The target is a type II toxin-antitoxin system RelE/ParE family toxin, possibly a single domain of it.

Target sequence: MIKSFADRRTSAMFQGKTPKGTPADLVARTQRKLVMIDQATQLDDLRVPPSNSLEALKGDRSSQHSIRVNDQWRICFVWQDGDAHDVEFCDYH

Starting nanobody, numbered sequentially along the chain: QVQLQESGGGLVQAGGSLRLSCATSTHRFSLFDFAWFRQAPGKEREFVAVLSYDGSRADYANSVKNRFTISRDNAKNTVYLQMNSLKPEDTAVYYCAAALYSDPATGIFNIINWGQGTQVTVSS

This is the structural model for those sequences.
């Protein structure tokens, strides 16, 4: 279950809103991924589909994981005790 | 949570037609792919058809191609399976499913919920 968001844009998309300046197809793809994160009960649930490319992040984000939305965008989050925290839609070229 | 309820099953003679409906209870209907699966007695549940969330992709099992058509009505939050030219081997319980990912070619699905099923019986 998602317990918190790192920013207002990500929270707005999870609520079903379309942030200004974000293409509608990208918002739809991101909303589907956010619902995957919300329904997950264990981190390994997010390995399906494989295109999620579930990854433990390194460096400044070493407490985080990510899944891909497309080649440019990811959703980053902290996984703790079956819940996702600080969920963030990230530009990740 | 996506709730799904199938209807429209019944007894039909070979060569006949049926239309199955799947009513859904969700404000997020437009986010989901929808699929039909079926299970005959003593067999495993098998893929029948899938329609993508945006309607751009429909895929069918080879055994039902050109006989079955999946469609969706976003205004009514309802998915349909039109089944024509029915054969005795189509006899099964038919299940509607909502998915966040569907790839019938690899068999990989992220199904979030199933309906309870509706019986289709095709007599010779």

All structures and binding outcomes here are computed predictions, not measurements.

The first design is Leu31Gln, in the binder's CDR1. Leu31 rests against the target's helical Gln31 and Arg32, and its backbone hydrogen-bonds to Arg32. The change is predicted to weaken binding greatly. No reliable bound arrangement emerges, which suggests that a polar amide is a poor substitute for leucine against the hydrocarbon stems of these side chains. The starting nanobody remains the parent sequence, on which the next change is made.

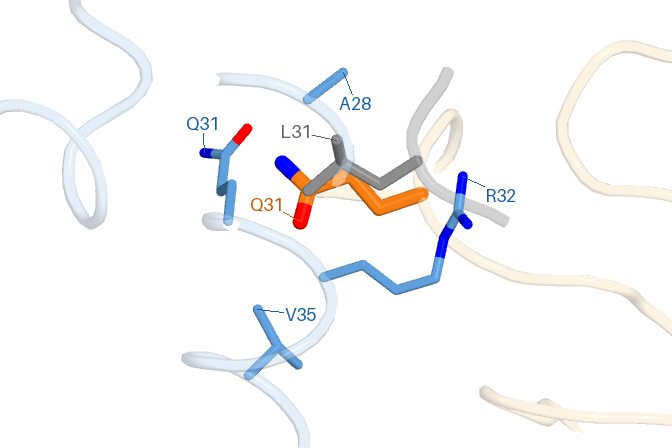
Leu31Gln beside target Ala28, Gln31, Arg32 and Val35, with the old side chain gray, the new one orange and target residues blue. Dashes in these pictures mark polar contacts in a single prediction; a bond that most other predictions lack is treated as absent in the text.

Phe109Leu changes a CDR3 residue that only grazes Val48 in a target loop. The predicted direction for binding is downward, and the change is dropped. Leu109 keeps no lasting contact with the target. So light a contact explains little, but the ring may help hold CDR3 in shape.

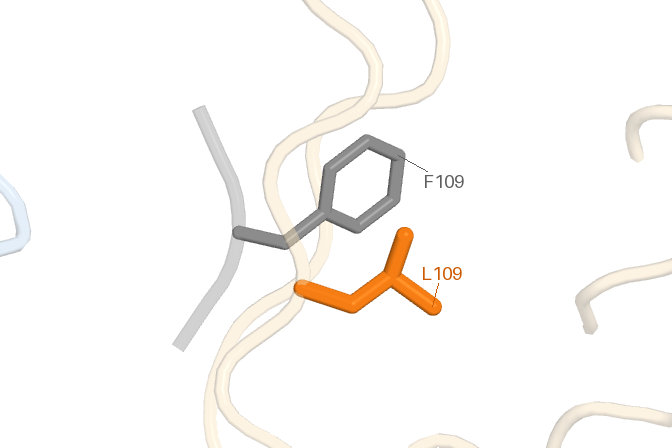
Phe109Leu, with no target residue near enough to draw.

Ile111Phe is also in CDR3, where Ile111 has no consistent contact with the target. In predicted binding, it is an improvement over the parent sequence, and it is carried forward. Phe111 makes no consistent contact either, so the interface does not account for the gain.

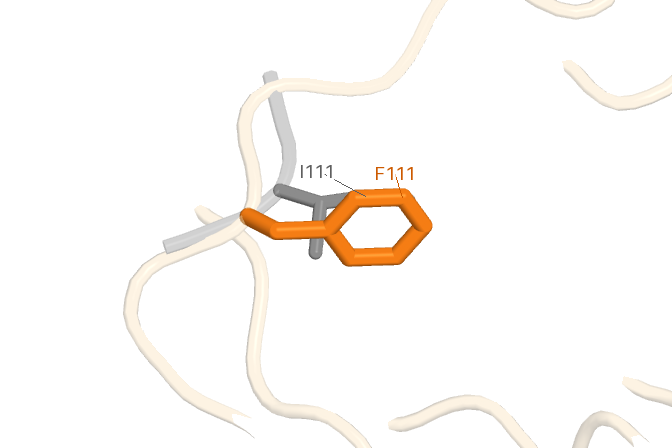
Ile111Phe, with no target residue in drawing range.

Leu100Phe changes a CDR3 residue that lies against target Arg32, Val35 and Met36 and hydrogen-bonds to Arg32 through its backbone. It would seem to leave predicted affinity much lower, so Leu100 stays. The variant finds no dependable placement on the target. A broad, rigid ring probably cannot follow the helix surface as leucine does.

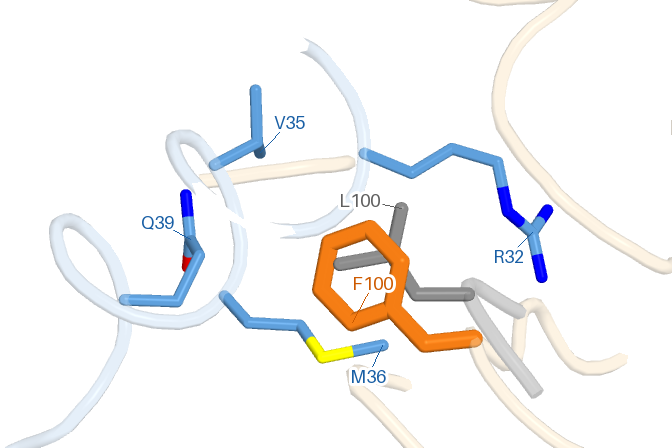
Leu100Phe among target Arg32, Val35, Met36 and Gln39.

Leu31Pro returns to the CDR1 leucine that meets target Gln31 and Arg32 and bonds to the latter through its backbone. Its predicted effect is to weaken binding sharply, and it is discarded. No convincing complex forms. Proline is nonpolar, but it has less reach and restricts the backbone, which could disturb both the packing and the hydrogen bond.

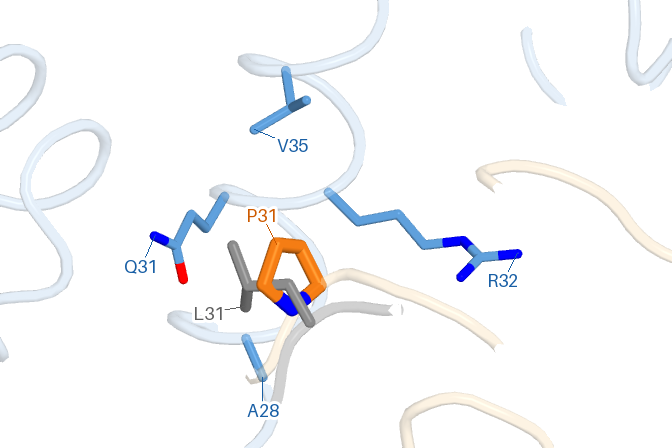
Leu31Pro near target Ala28, Gln31, Arg32 and Val35.

Ile112Ser replaces a CDR3 side chain that, in the current parent sequence, just brushes the target's helical Gln39. Predicted binding moves upward, and Ser112 joins Phe111 in the parent sequence. The serine hydrogen-bonds to Gln39. A small polar residue plausibly suits this amide better than a loosely placed hydrocarbon.

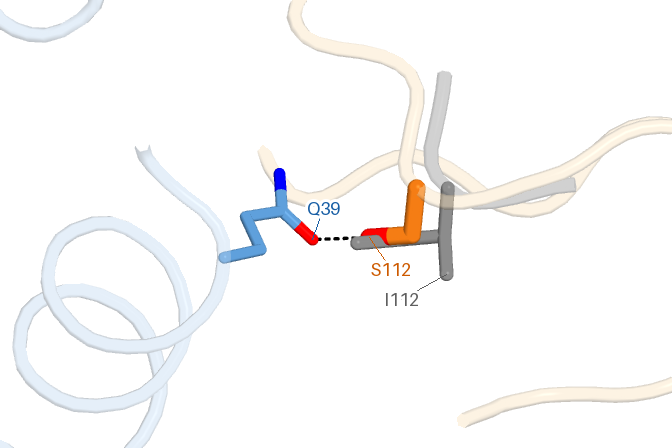
Ile112Ser next to target Gln39.

Ser112Gln lengthens the residue that now hydrogen-bonds to target Gln39. In modelled binding, it is a large step backward from the parent sequence, which keeps serine. Gln112 still bonds to Gln39, but the binder's Asn110 loses its hydrogen bond to the backbone of target Val48. The longer side chain may reach its partner only by displacing the loop, so the bond to Gln39 is not enough in itself.

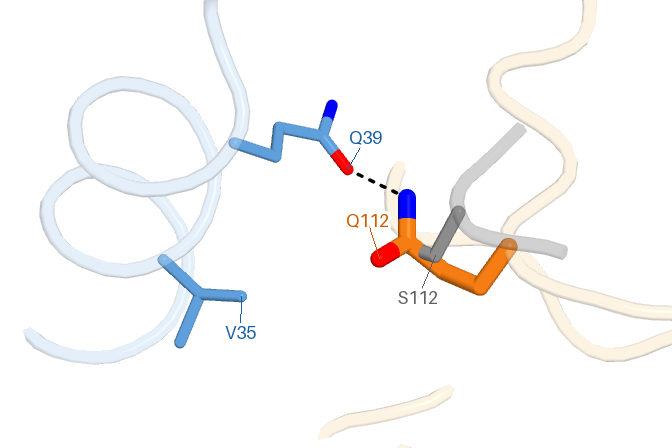
Ser112Gln with target Val35 and Gln39.

Phe111Ile restores the original residue at a position where phenylalanine now lightly touches target Gln39. It appears to leave predicted affinity about where it was, and Phe111 is retained. Ile111 has no persistent target contact, and the binder's Asn110 loses a hydrogen bond to Gln39 at no evident cost. The earlier advantage of phenylalanine may depend on its neighbors, since it is not apparent with Ser112 present.

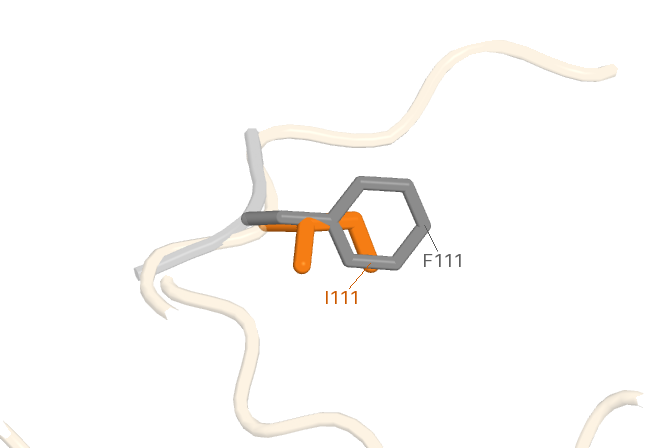
Phe111Ile, with no target residue close enough to show.

Leu100Phe is tried again, now alongside Ser112. Leu100 still nestles against target Arg32, Val35 and Met36, with its backbone bond to Arg32. The change is predicted to weaken binding severely and is set aside. Once more there is no trustworthy bound arrangement, which supports a poor fit for the ring in either background.

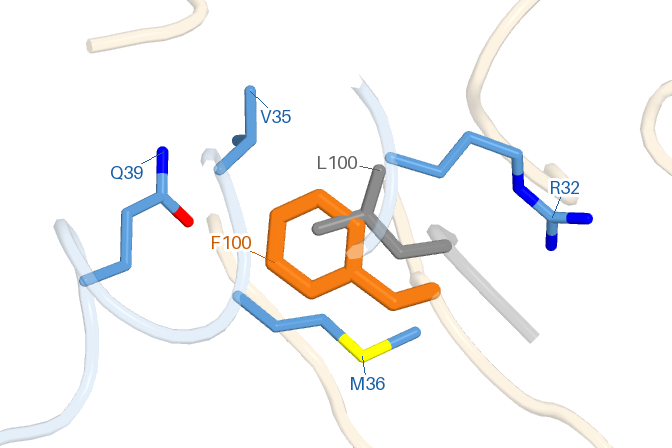
Leu100Phe in the Ser112 background, with target Arg32, Val35, Met36 and Gln39.

Asn110Val changes a CDR3 residue that touches target Met36 and hydrogen-bonds to Gln39 and to the backbone of Val48. The computed direction for binding is upward, and Val110 enters the parent sequence. Valine gives up those interactions and settles against Val48. A compact nonpolar contact may be worth more here than hydrogen bonds, which must repay the cost of stripping water from polar groups.

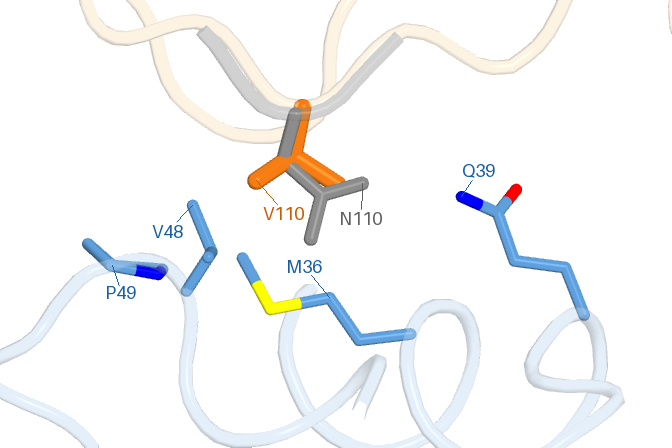
Asn110Val amid target Met36, Gln39, Val48 and Pro49.

Phe32Trp enlarges a CDR1 ring that makes only glancing contact with target Arg32. For predicted binding, it is a long step back from the parent sequence, and it is not kept. Trp32 presses against target Val35 and Gln39, and the nanobody shifts. Binder Tyr101 gains a hydrogen bond to target Ser51, but binder Arg28 no longer rests on Phe14, Val110 leaves Val48, and the backbone of Phe111 loses a bond to Gln39. The larger ring seems to win its contacts by levering the rest of the interface out of place.

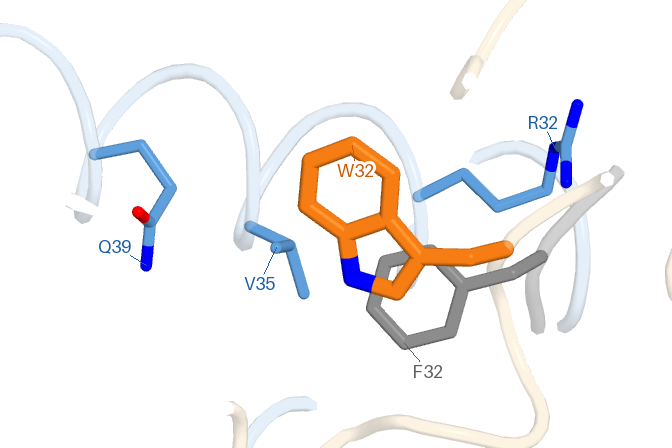
Phe32Trp near target Arg32, Val35 and Gln39.

Val110Leu extends the side chain that sits against target Val48. It would seem to leave modelled affinity lower, so valine stays. Leu110 contacts Met36 in place of Val48. Being nonpolar is apparently not sufficient, and valine's short, branched shape probably fits better beside the target loop.

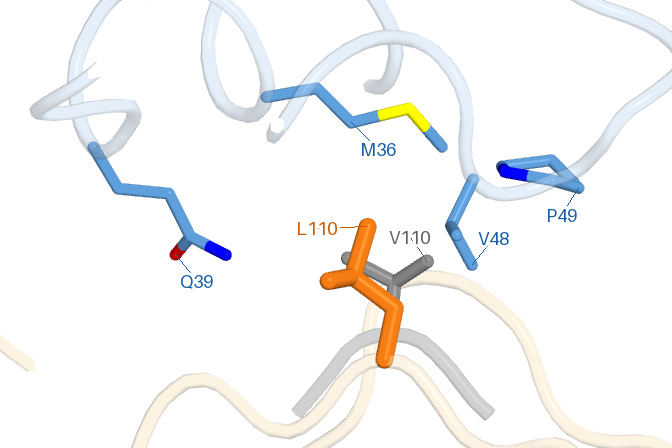
Val110Leu amid target Met36, Gln39, Val48 and Pro49.

Phe109Thr revisits the CDR3 ring that skims target Val48. The change is expected to weaken binding greatly, and Phe109 remains. The variant has no well-defined position on the target. Leucine costs something here and the smaller, polar threonine costs more, albeit in a different parent sequence. Both results fit a role for hydrophobic bulk in supporting the loop.

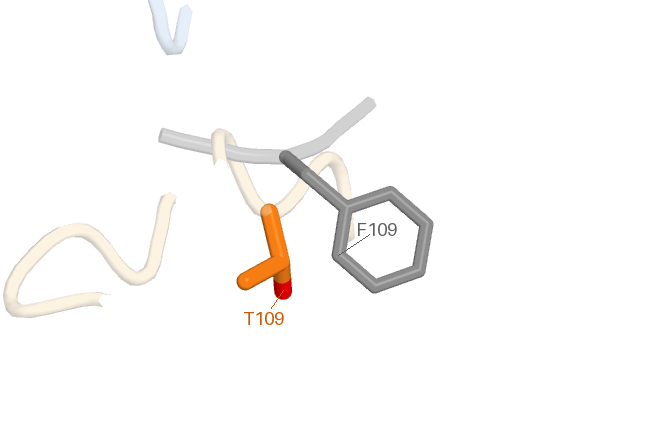
Phe109Thr laid onto the parent's pose, with no target residue near enough to draw.

Leu31Ile swaps in an isomer of the CDR1 leucine that contacts target Gln31 and Arg32 and bonds to Arg32 through its backbone. Predicted binding shows no clear movement, and the parent sequence keeps leucine. Ile31 preserves those interactions and also reaches Val35, while binder Tyr53 gains a hydrogen bond to target Asp25. The additions bring no evident benefit. Together with the glutamine and proline results, this suggests that the position needs a leucine-sized aliphatic side chain and an unconstrained backbone.

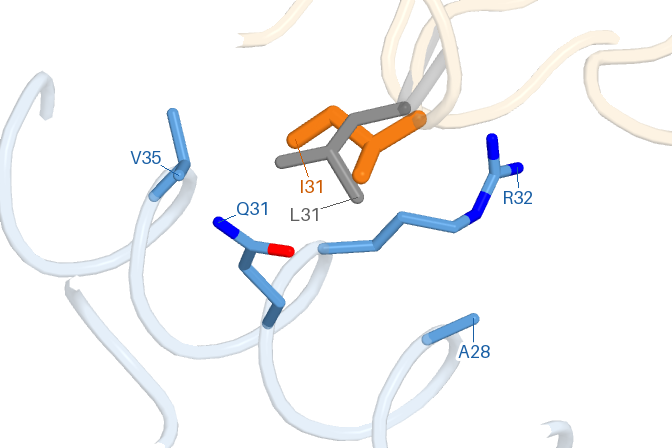
Leu31Ile beside target Ala28, Gln31, Arg32 and Val35.

Tyr101Leu replaces the CDR3 ring that lies on Pro49 in the target loop. In computed binding, it falls far behind the parent sequence and is dropped. No credible complex is obtained. Aromatic faces stack well on proline, and leucine probably cannot supply the same flat surface.

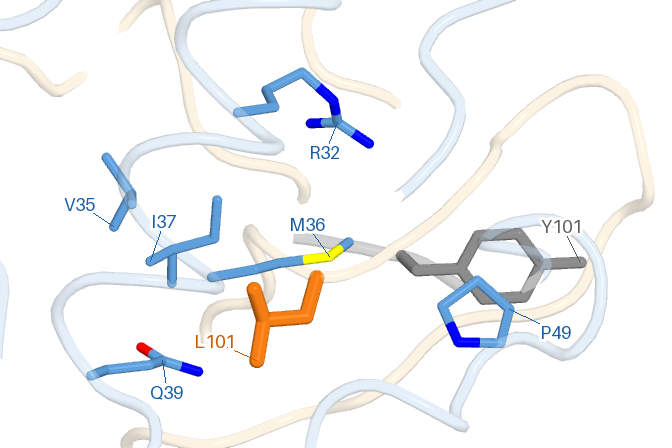
Tyr101Leu laid onto the parent's pose, with target Arg32, Val35, Met36, Ile37, Gln39 and Pro49.

Asp33Tyr changes the CDR1 residue that forms a salt bridge with target Arg32. It appears to leave predicted affinity far lower, so Asp33 stays. The variant does not settle reliably on the target. Tyrosine removes the negative charge and adds bulk beside the arginine, and either could be responsible.

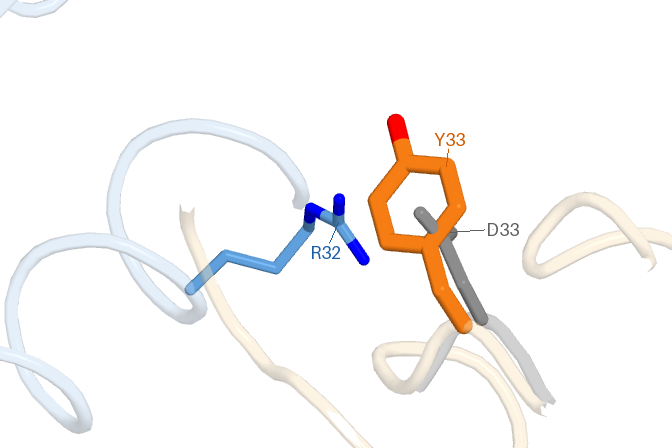
Asp33Tyr laid onto the parent's pose, beside target Arg32.

The best design overall is Asn110Val + Ile111Phe + Ile112Ser. It is predicted to bind far better than the starting nanobody, and its interface is modelled with confidence.

Final sequence: QVQLQESGGGLVQAGGSLRLSCATSTHRFSLFDFAWFRQAPGKEREFVAVLSYDGSRADYANSVKNRFTISRDNAKNTVYLQMNSLKPEDTAVYYCAAALYSDPATGIFVFSNWGQGTQVTVSS

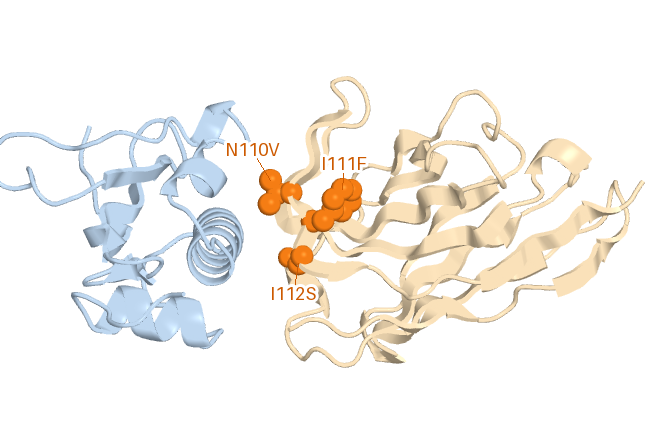
The final complex, with the target pale blue, the binder pale orange and the side chains that differ from the start as orange spheres.

The predictions favor a binder organized around the target's helical Arg32. Binder Asp33 supplies the opposite charge, Tyr53 in CDR2 lies against the arginine, and Leu31 and Leu100 add packing and backbone hydrogen bonds. Position 31 accepts leucine or isoleucine, while position 100, which also covers target Val35 and Met36, prefers leucine to phenylalanine. Binder Arg28 contacts target Phe14 and Val35 and bonds to the Phe14 backbone, though no change tests its importance.

At the target loop, the predictions favor an aromatic Tyr101 on Pro49, which binder Ile108 also touches, and a compact, nonpolar Val110 on Val48. Target Gln39 is best met by a small polar Ser112 and also bonds to the backbone of binder residue 111, where phenylalanine and isoleucine fare similarly once Ser112 is present. Phe109 is worth keeping despite its slight contact.

The predictions disfavor glutamine or proline at binder position 31, tyrosine in place of Asp33, and smaller nonaromatic residues at 101 or 109. They also disfavor the larger side chains tried in place of Phe32, Leu100, Val110 and Ser112. On this surface, a side chain that fits without moving its neighbors seems to matter more than added contacts.